# Binding a Greasy Patch Ringed by Charge on a RimJ/RimL Acetyltransferase

The target was a bacterial protein of the RimJ/RimL N-acetyltransferase family, and the binder was a nanobody. Both chains are numbered sequentially from the first residue shown.

Target sequence: MNIPELETERLRLRAWRDSDIEPYIEMCADEEIMRHLTGKPMTRQEGWRHAAYIIGHWQLRGYGHWALEHKESGLFAGRLGFFNPEDWPGFEIGWAISRPFWRQGLAEEGARRALAYAFEEMGREELISVINPENTASIALAEKLGERYQRDDEVFGHKVSIYGMSKRDWLAANKA

Starting nanobody sequence: EVQLVESGGGLVQAGGSLRLSCVASGIELRYHIMAWYRQPPGNERDWVATIYYSQILYADSVKGRFTVSRDNAKNTLYLQMNSLEPEDTATYYCWDINSKIWGQGTLVTVSS

Folding the sequences together gives this model.
Amino acid sequence: MNIPELETERLRLRAWRDSDIEPYIEMCADEEIMRHLTGKPMTRQEGWRHAAYIIGHWQLRGYGHWALEHKESGLFAGRLGFFNPEDWPGFEIGWAISRPFWRQGLAEEGARRALAYAFEEMGREELISVINPENTASIALAEKLGERYQRDDEVFGHKVSIYGMSKRDWLAANKA
Amino acid sequence: EVQLVESGGGLVQAGGSLRLSCVASGIELRYHIMAWYRQPPGNERDWVATIYYSQILYADSVKGRFTVSRDNAKNTLYLQMNSLEPEDTATYYCWDINSKIWGQGTLVTVSS
Repeated sequence: MNIPELETERLRLRAWRDSDIEPYIEMCADEEIMRHLTGKPMTRQEGWRHAAYIIGHWQLRGYGHWALEHKESGLFAGRLGFFNPEDWPGFEIGWAISRPFWRQGLAEEGARRALAYAFEEMGREELISVINPENTASIALAEKLGERYQRDDEVFGHKVSIYGMSKRDWLAANKA
Repeated sequence: EVQLVESGGGLVQAGGSLRLSCVASGIELRYHIMAWYRQPPGNERDWVATIYYSQILYADSVKGRFTVSRDNAKNTLYLQMNSLEPEDTATYYCWDINSKIWGQGTLVTVSS
């Protein structure tokens, strides 16, 4: 399978490497990162399984979350991309950034590149984000990207907020 | 207020070893990308190593000889320098990428 590589000014969105797994496990164990994603940090075993799940999603769907590489430092910076496993509410864009890279606009930078890919190259007509209602930072970013609140939903017993955007809305915003 | 204090520098013969320390205050070191730089006499600061959790990168000139590590309980970053060469003579600085704070440096002199 050929996983496309995308680039921004500061990020490389690339295929996962063995060297990303340990940093990802560490990220999944971070209480501040995981507070608004799963509610609690993952054990090492859970983090490894989650990495395998994300990587396997590429095989099963033909798209997924890229590993983020921060170009200047050479470090793994998190994950960003698309997600639609079985029983998911729709084709989702999502992100999780490693803590030392927060508040630098990297999630927005990566997400805007991924949006262009989804709408211009993958031919998607719409997408969503599935966000914990308490995750105000992710909600703010989704709104900044041009997503709007659509509805409340439930994913595996957890209440979530669905934000979304159409290709038409994206094209109109990016022509301004 | 973020403060970084290096120590452990000194005079050592070529082939010898030294261990540098950088004690941090005002941050929890484990959540920051930390780096070592060095400034040879009369030259600019050169990157030596970067560490964040298990992610560790080294400059080619020090790979295999230098090891960076940290002790989170002591909020301290270390640089273990082995097989020292006269070209390693420099003032060594601890750098916190996130707060953009330098330490004051510790001098290492490697004699032949």

The site posed a mixed chemical problem. Target residues P23, L75, F76, P100 and F101 offered a greasy surface, but acidic E22, E26, D30 and E72 and basic R99 lay close by. A binder therefore had to bury hydrophobic side chains without stranding polar or charged groups.

In the starting model, the binder's I33 (CDR1) sat against L75, P100 and F101, while Y31 lay on R99. From CDR2, Y52 met P100, Y53 met E26, and L57 covered G74 and L75. S54 hydrogen-bonded to E26 through both backbone and side chain, and Q55 touched P23, L75 and F76 while its side chain hydrogen-bonded to F76's backbone. In CDR3, N98 packed against P100 and hydrogen-bonded to its backbone.

Structures and changes in binding alike were computed by a prediction model; nothing was measured in the lab. Each round altered the best design so far, called the reference.

## N98→S

As for N98→S in CDR3, the binder ended up with much worse predicted binding, so the reference stayed as it was. N98 had used its side chain to hydrogen-bond to the backbone of P100, and had packed on that proline too. With serine, the model could not settle on a trustworthy arrangement, so there were no new contacts to compare. Serine is also polar but shorter, and may not have spanned the same gap.

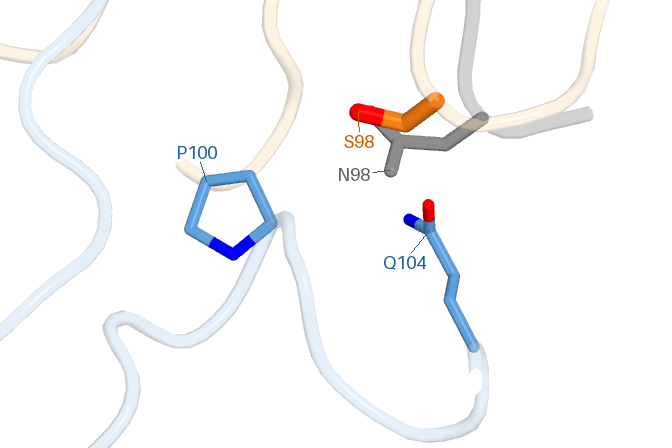
N98→S beside target residues P100 and Q104, with the old side chain in gray, the new one in orange and the target in blue. Throughout, dashed lines are the polar contacts of just the one model drawn; a bond that most other predictions lack is treated as absent in the text.

## Y52→D + Y53→D + S54→L

What happened to predicted binding with these three CDR2 mutations was that it went down, and the reference was kept. The originals had touched P100 (Y52) and E26 (Y53 and S54). No reliable placement emerged for the variant. Adding two negative charges near an acidic stretch of the target was probably unfavorable, though the round cannot say which mutation did the harm.

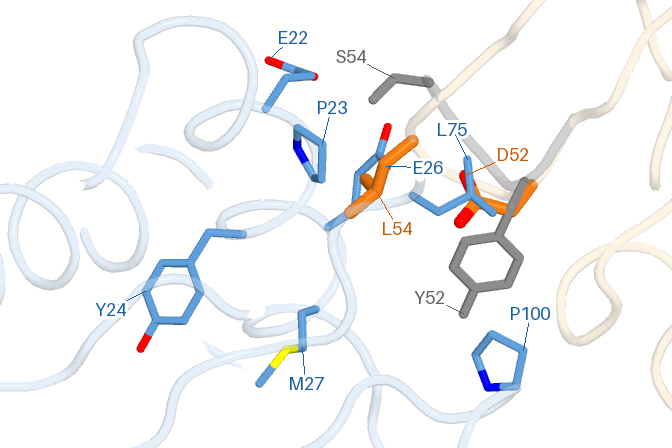
S54→L and Y52→D laid onto the earlier design's pose, near target residues E22, P23, E26 and P100.

## L57→G

Predicted affinity for the target following L57→G, with the reference as the comparison, decreased sharply, and the mutation was dropped. L57, in CDR2, had covered G74 and L75. Glycine has no side chain with which to replace that hydrophobic contact, a likely reason for the loss, and the model no longer gave a dependable pose.

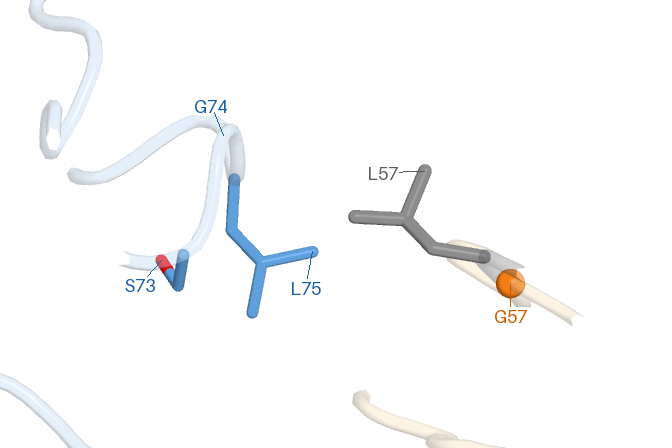
L57→G beside target residues S73, G74 and L75.

## I97→L

It was through I97→L, in CDR3, that the binder was modified next, and its predicted affinity for the target rose. This design became the new reference. I97 had made no steady contact, whereas L97 packed on S73. Elsewhere T50 gained L75, while Y31 lost R99 and N98 lost its packing on P100 but kept its hydrogen bond. Leucine is the same size as isoleucine but branches differently, which may have let it reach the target.

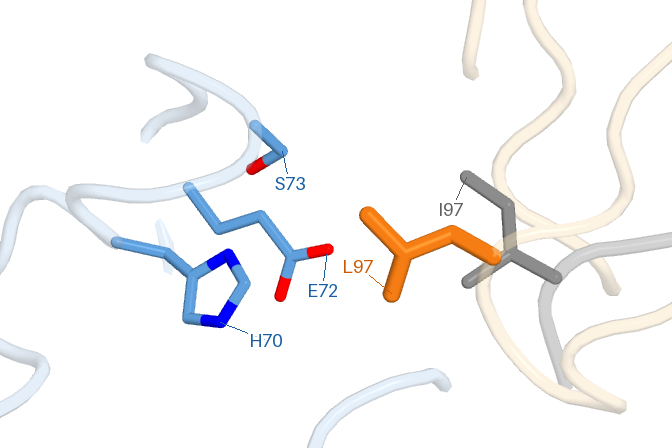
I97→L beside target residues H70, E72 and S73.

## Q55→V + L97→N + N98→T

Introducing these three mutations into the binder lowered its predicted affinity for the target, and the reference stood. V55 kept P23 but lost L75, F76 and the hydrogen bond to F76's backbone. N97 lost S73, while T98 preserved the hydrogen bond to P100's backbone. The whole pose shifted: Y31 now met D30 and R99, and Y52 met L75, but T50 and L57 let go of L75, and L57 also left G74. Valine cannot hydrogen-bond through its side chain, which may have contributed, but the three effects cannot be separated.

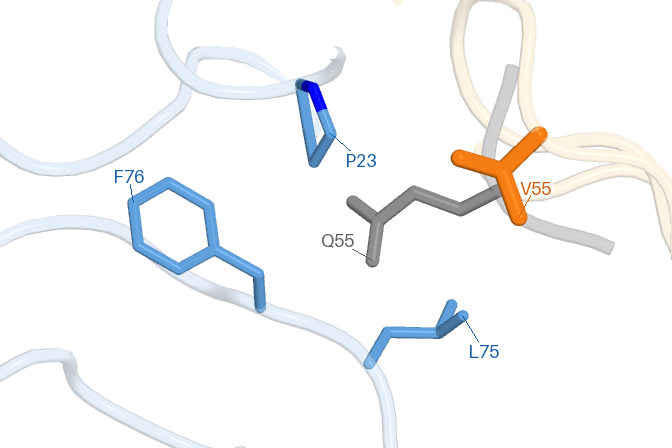
Q55→V beside target residues P23, L75 and F76.

## T50→G + Q55→K + L57→F

As for this CDR2 trio, the binder ended up with worse predicted binding, and the reference was retained. G50 lost T50's contact with L75. K55 kept P23 but exchanged its other contacts for a hydrogen bond to the backbone of S19. F57 still met L75 but not G74. The pose moved, and Y31 regained R99 while Y52 picked up L75 and a hydrogen bond to F76's backbone. Those gains evidently did not compensate in the model. A charged lysine suits greasy L75 and F76 poorly, one possible factor among three.

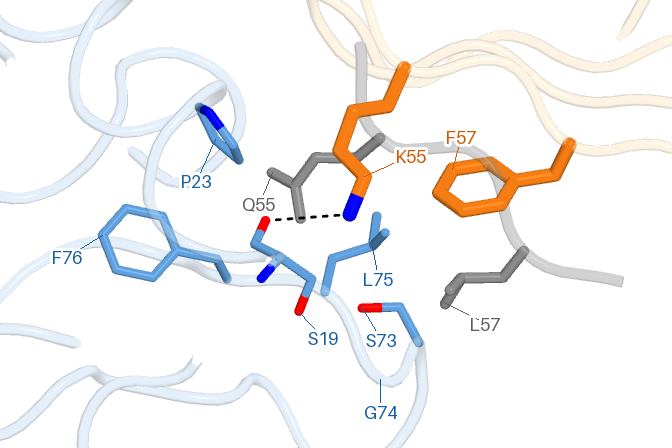
Q55→K and L57→F beside target residues S19, P23, G74, L75 and F76.

## S99→T

What happened to predicted binding with S99→T was that it stayed about the same, so the reference did not change. Neither S99 nor T99, in CDR3, had a steady contact with the target. The swap was also chemically mild, adding one methyl group and keeping the hydroxyl.

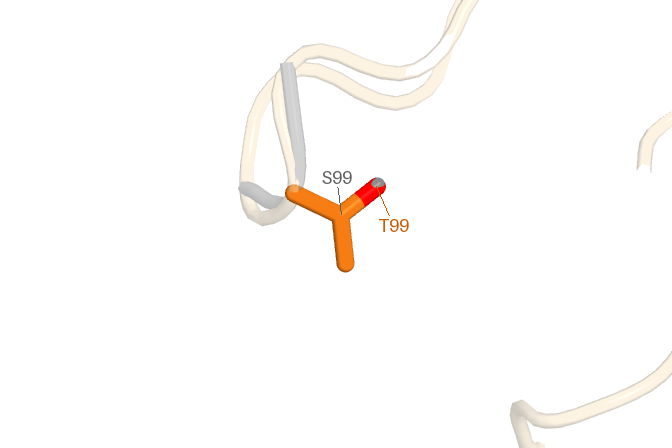
S99→T, with no target residue close enough to be drawn.

## I33→R + L57→I + L97→P

Predicted affinity for the target following this combination, with the reference as the comparison, decreased sharply, and none of it was carried forward. I33 had been buried against L75, P100 and F101, L57 against G74 and L75, and L97 against S73. The variant had no pose the model could stand behind. Placing arginine's charge in I33's hydrophobic surroundings was plausibly costly, but the other two changes may have mattered as well.

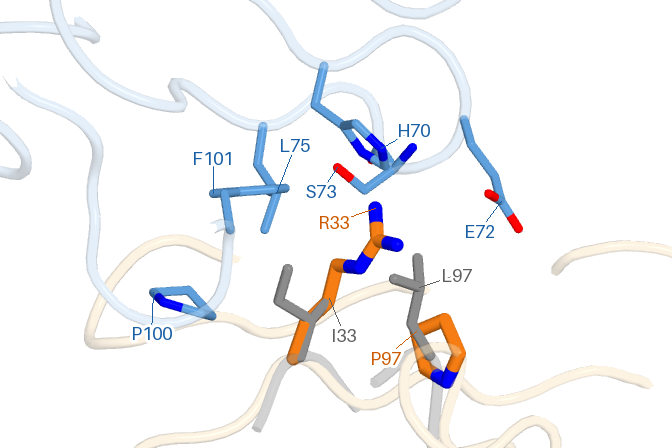
I33→R and L97→P laid onto the earlier design's pose, near target residues E72, S73, L75, P100 and F101.

## Y52→I + S54→T + L97→F

It was through these three mutations that the binder was modified, and its predicted affinity for the target fell steeply. The reference remained. Before the change, Y52 packed on P100, S54 hydrogen-bonded twice to E26, and L97 touched S73. Afterward, no arrangement was predicted with confidence. Isoleucine lacks tyrosine's aromatic ring, and phenylalanine is bulkier than leucine, but nothing here isolates a culprit.

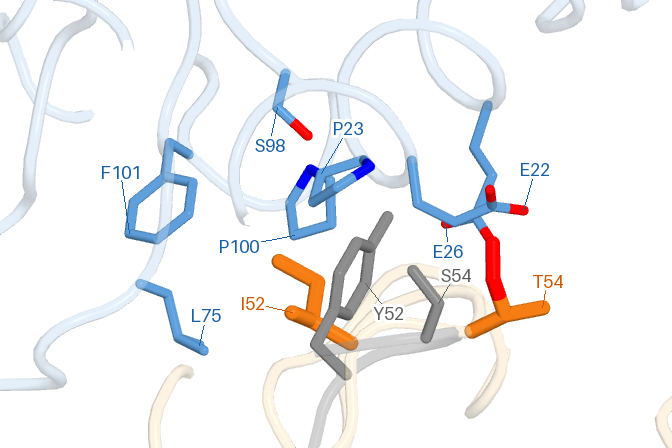
Y52→I and S54→T near target residues E22, P23, E26 and P100.

## I56→K

Introducing I56→K into the binder lowered its predicted affinity for the target by a wide margin, and the reference was kept. This is a puzzling case. Residue 56, in CDR2, had no steady contact before or after, and the model even showed Y31 meeting R99 and Y52 meeting L75. The contacts do not explain the drop.

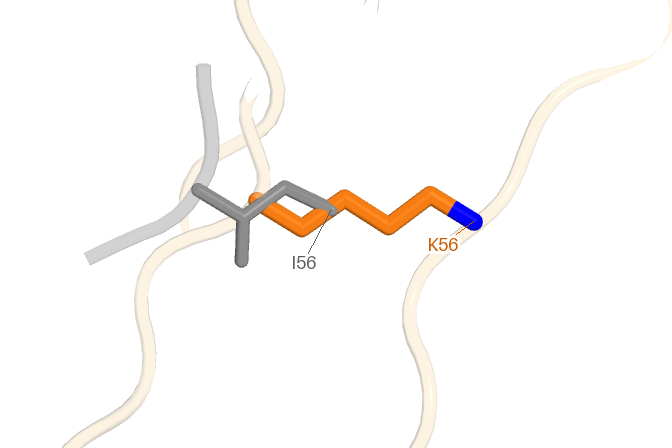
I56→K, with no target residue close enough to be drawn.

## Y53→G

As for Y53→G in CDR2, the binder ended up with far better predicted binding, and this design became the new reference. Y53 had packed on E26; G53 only grazed it. The contact list therefore shows a loss rather than a gain, and does not account for the improvement. One cautious inference is that a bulky aromatic ring was a poor neighbor for a charged glutamate.

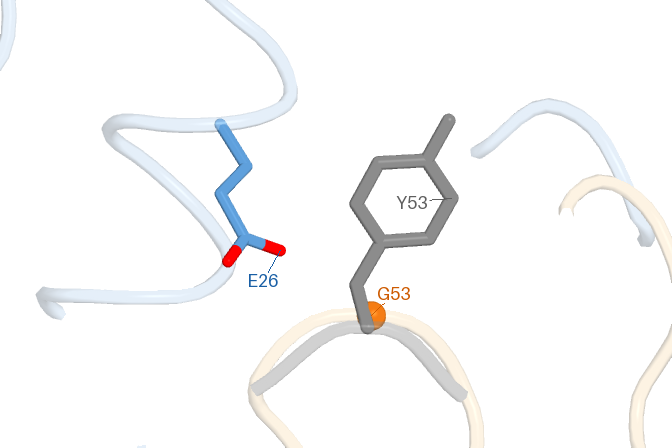
Y53→G beside target residue E26.

## L29→I + Y31→W + K100→R

What happened to predicted binding with these mutations, two in CDR1 and one in CDR3, was that it went up, and all three were carried into the new reference. The listed contacts were unchanged in kind: residue 31 still packed on R99, residue 100 still formed a salt bridge with E72, and residue 29 still touched nothing steadily. Tryptophan's larger aromatic surface may have suited R99, but the gain belongs to the set, not to any one member.

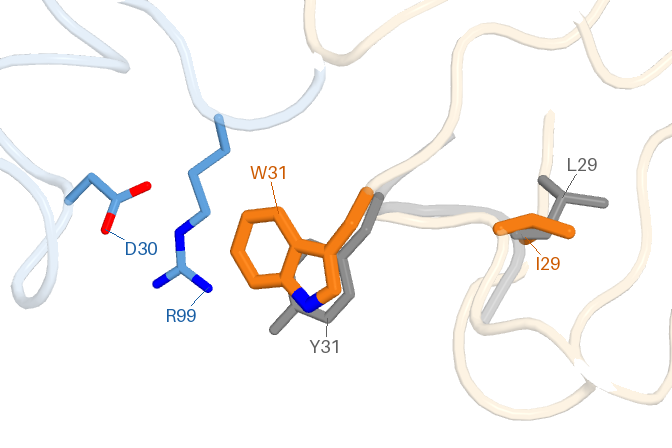
Y31→W and L29→I near target residues D30 and R99.

## L57→W

Predicted affinity for the target following L57→W, with the reference as the comparison, decreased, and leucine was kept. L57 had packed firmly on G74 and L75. W57 made only faint contact with those two and with S19. Tryptophan is hydrophobic but much larger, so it was probably too bulky to settle there.

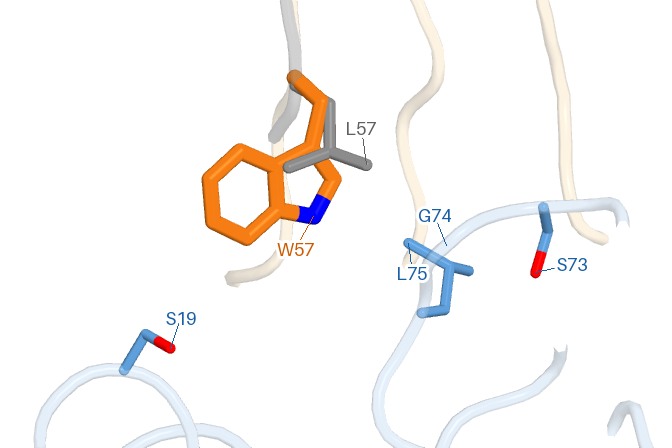
L57→W beside target residues S19, S73, G74 and L75.

## I33→L + Y52→N + Q55→V

It was through this trio that the binder was modified, and its predicted affinity for the target fell a long way, leaving the reference in place. I33 had covered L75, P100 and F101; Y52 had covered P100; Q55 had combined packing on P23, L75 and F76 with a hydrogen bond to F76's backbone. The model offered no credible pose for the replacement set. Losing tyrosine's ring and glutamine's hydrogen-bonding group may both have hurt, in unknown proportion.

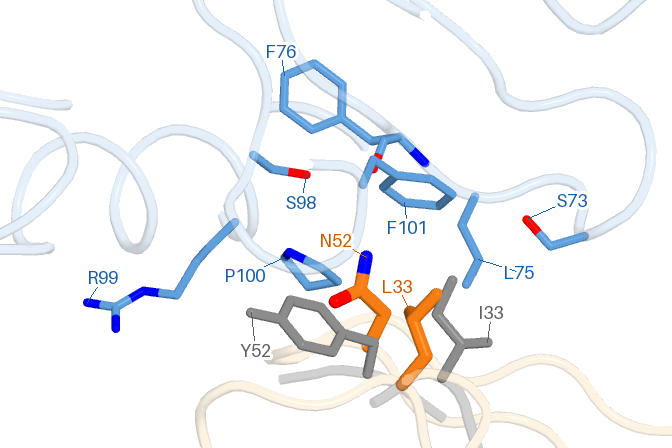
I33→L and Y52→N near target residues L75, F76, R99, P100 and F101.

## S54→I

Introducing S54→I into the binder kept its predicted affinity for the target about level, and the reference was unchanged. S54, in CDR2, had packed on E22 and hydrogen-bonded to E26 through backbone and side chain. I54 kept the backbone hydrogen bond and E22, lost the side-chain one, and added packing on P23 and E26. Extra hydrophobic contact may have offset the lost polar one.

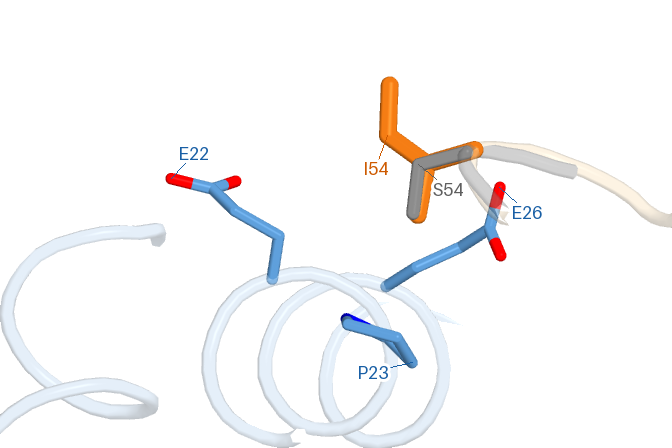
S54→I beside target residues E22, P23 and E26.

## The best design

The best design overall was the reference that entered the S54→I round. It carried I97→L, Y53→G, L29→I, Y31→W and K100→R, and its predicted binding was far better than the start's.

Final nanobody sequence: EVQLVESGGGLVQAGGSLRLSCVASGIEIRWHIMAWYRQPPGNERDWVATIYGSQILYADSVKGRFTVSRDNAKNTLYLQMNSLEPEDTATYYCWDLNSRIWGQGTLVTVSS

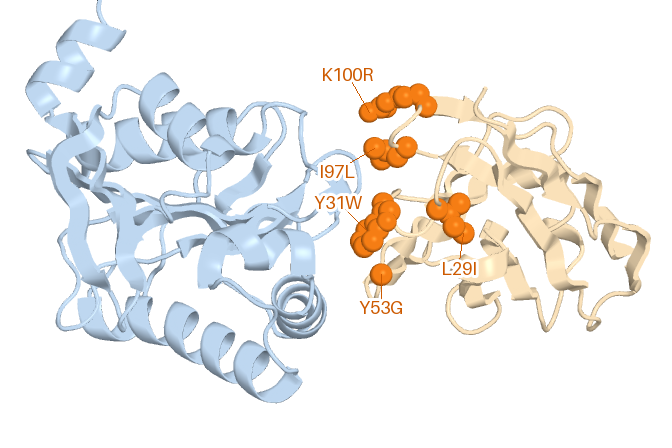
The whole final complex, with the target in pale blue, the binder in pale orange and the side chains that differ from the start as orange spheres.

## What this target wants from a binder

The predictions favor a hydrophobic core with polar anchors around it. At position 57, facing G74 and L75, they favor leucine: glycine and tryptophan each did worse alone, and phenylalanine and isoleucine appeared only in groups that did worse. Isoleucine at 33 suits L75, P100 and F101, and tyrosine at 52 suits P100, though their replacements were tried only in combinations.

Among the anchors, N98 deserves protection, since serine alone was strongly disfavored; threonine kept the hydrogen bond to P100's backbone, but in a losing group. Q55 pairs packing with a hydrogen bond to F76's backbone, and valine and lysine both came in groups that lost ground. Position 54 is more tolerant, accepting serine or isoleucine while its backbone holds E26.

At the edges, leucine at 97 was favored over isoleucine, and glycine over tyrosine at 53. An aromatic residue at 31 against R99 and a positive charge at 100 against E72 fit the best model, though the gain from tryptophan and arginine was shared with L29→I. The predictions advise against lysine at 56, for reasons the contacts do not reveal, and suggest caution about placing charge against the greasy patch or extra acids near E26.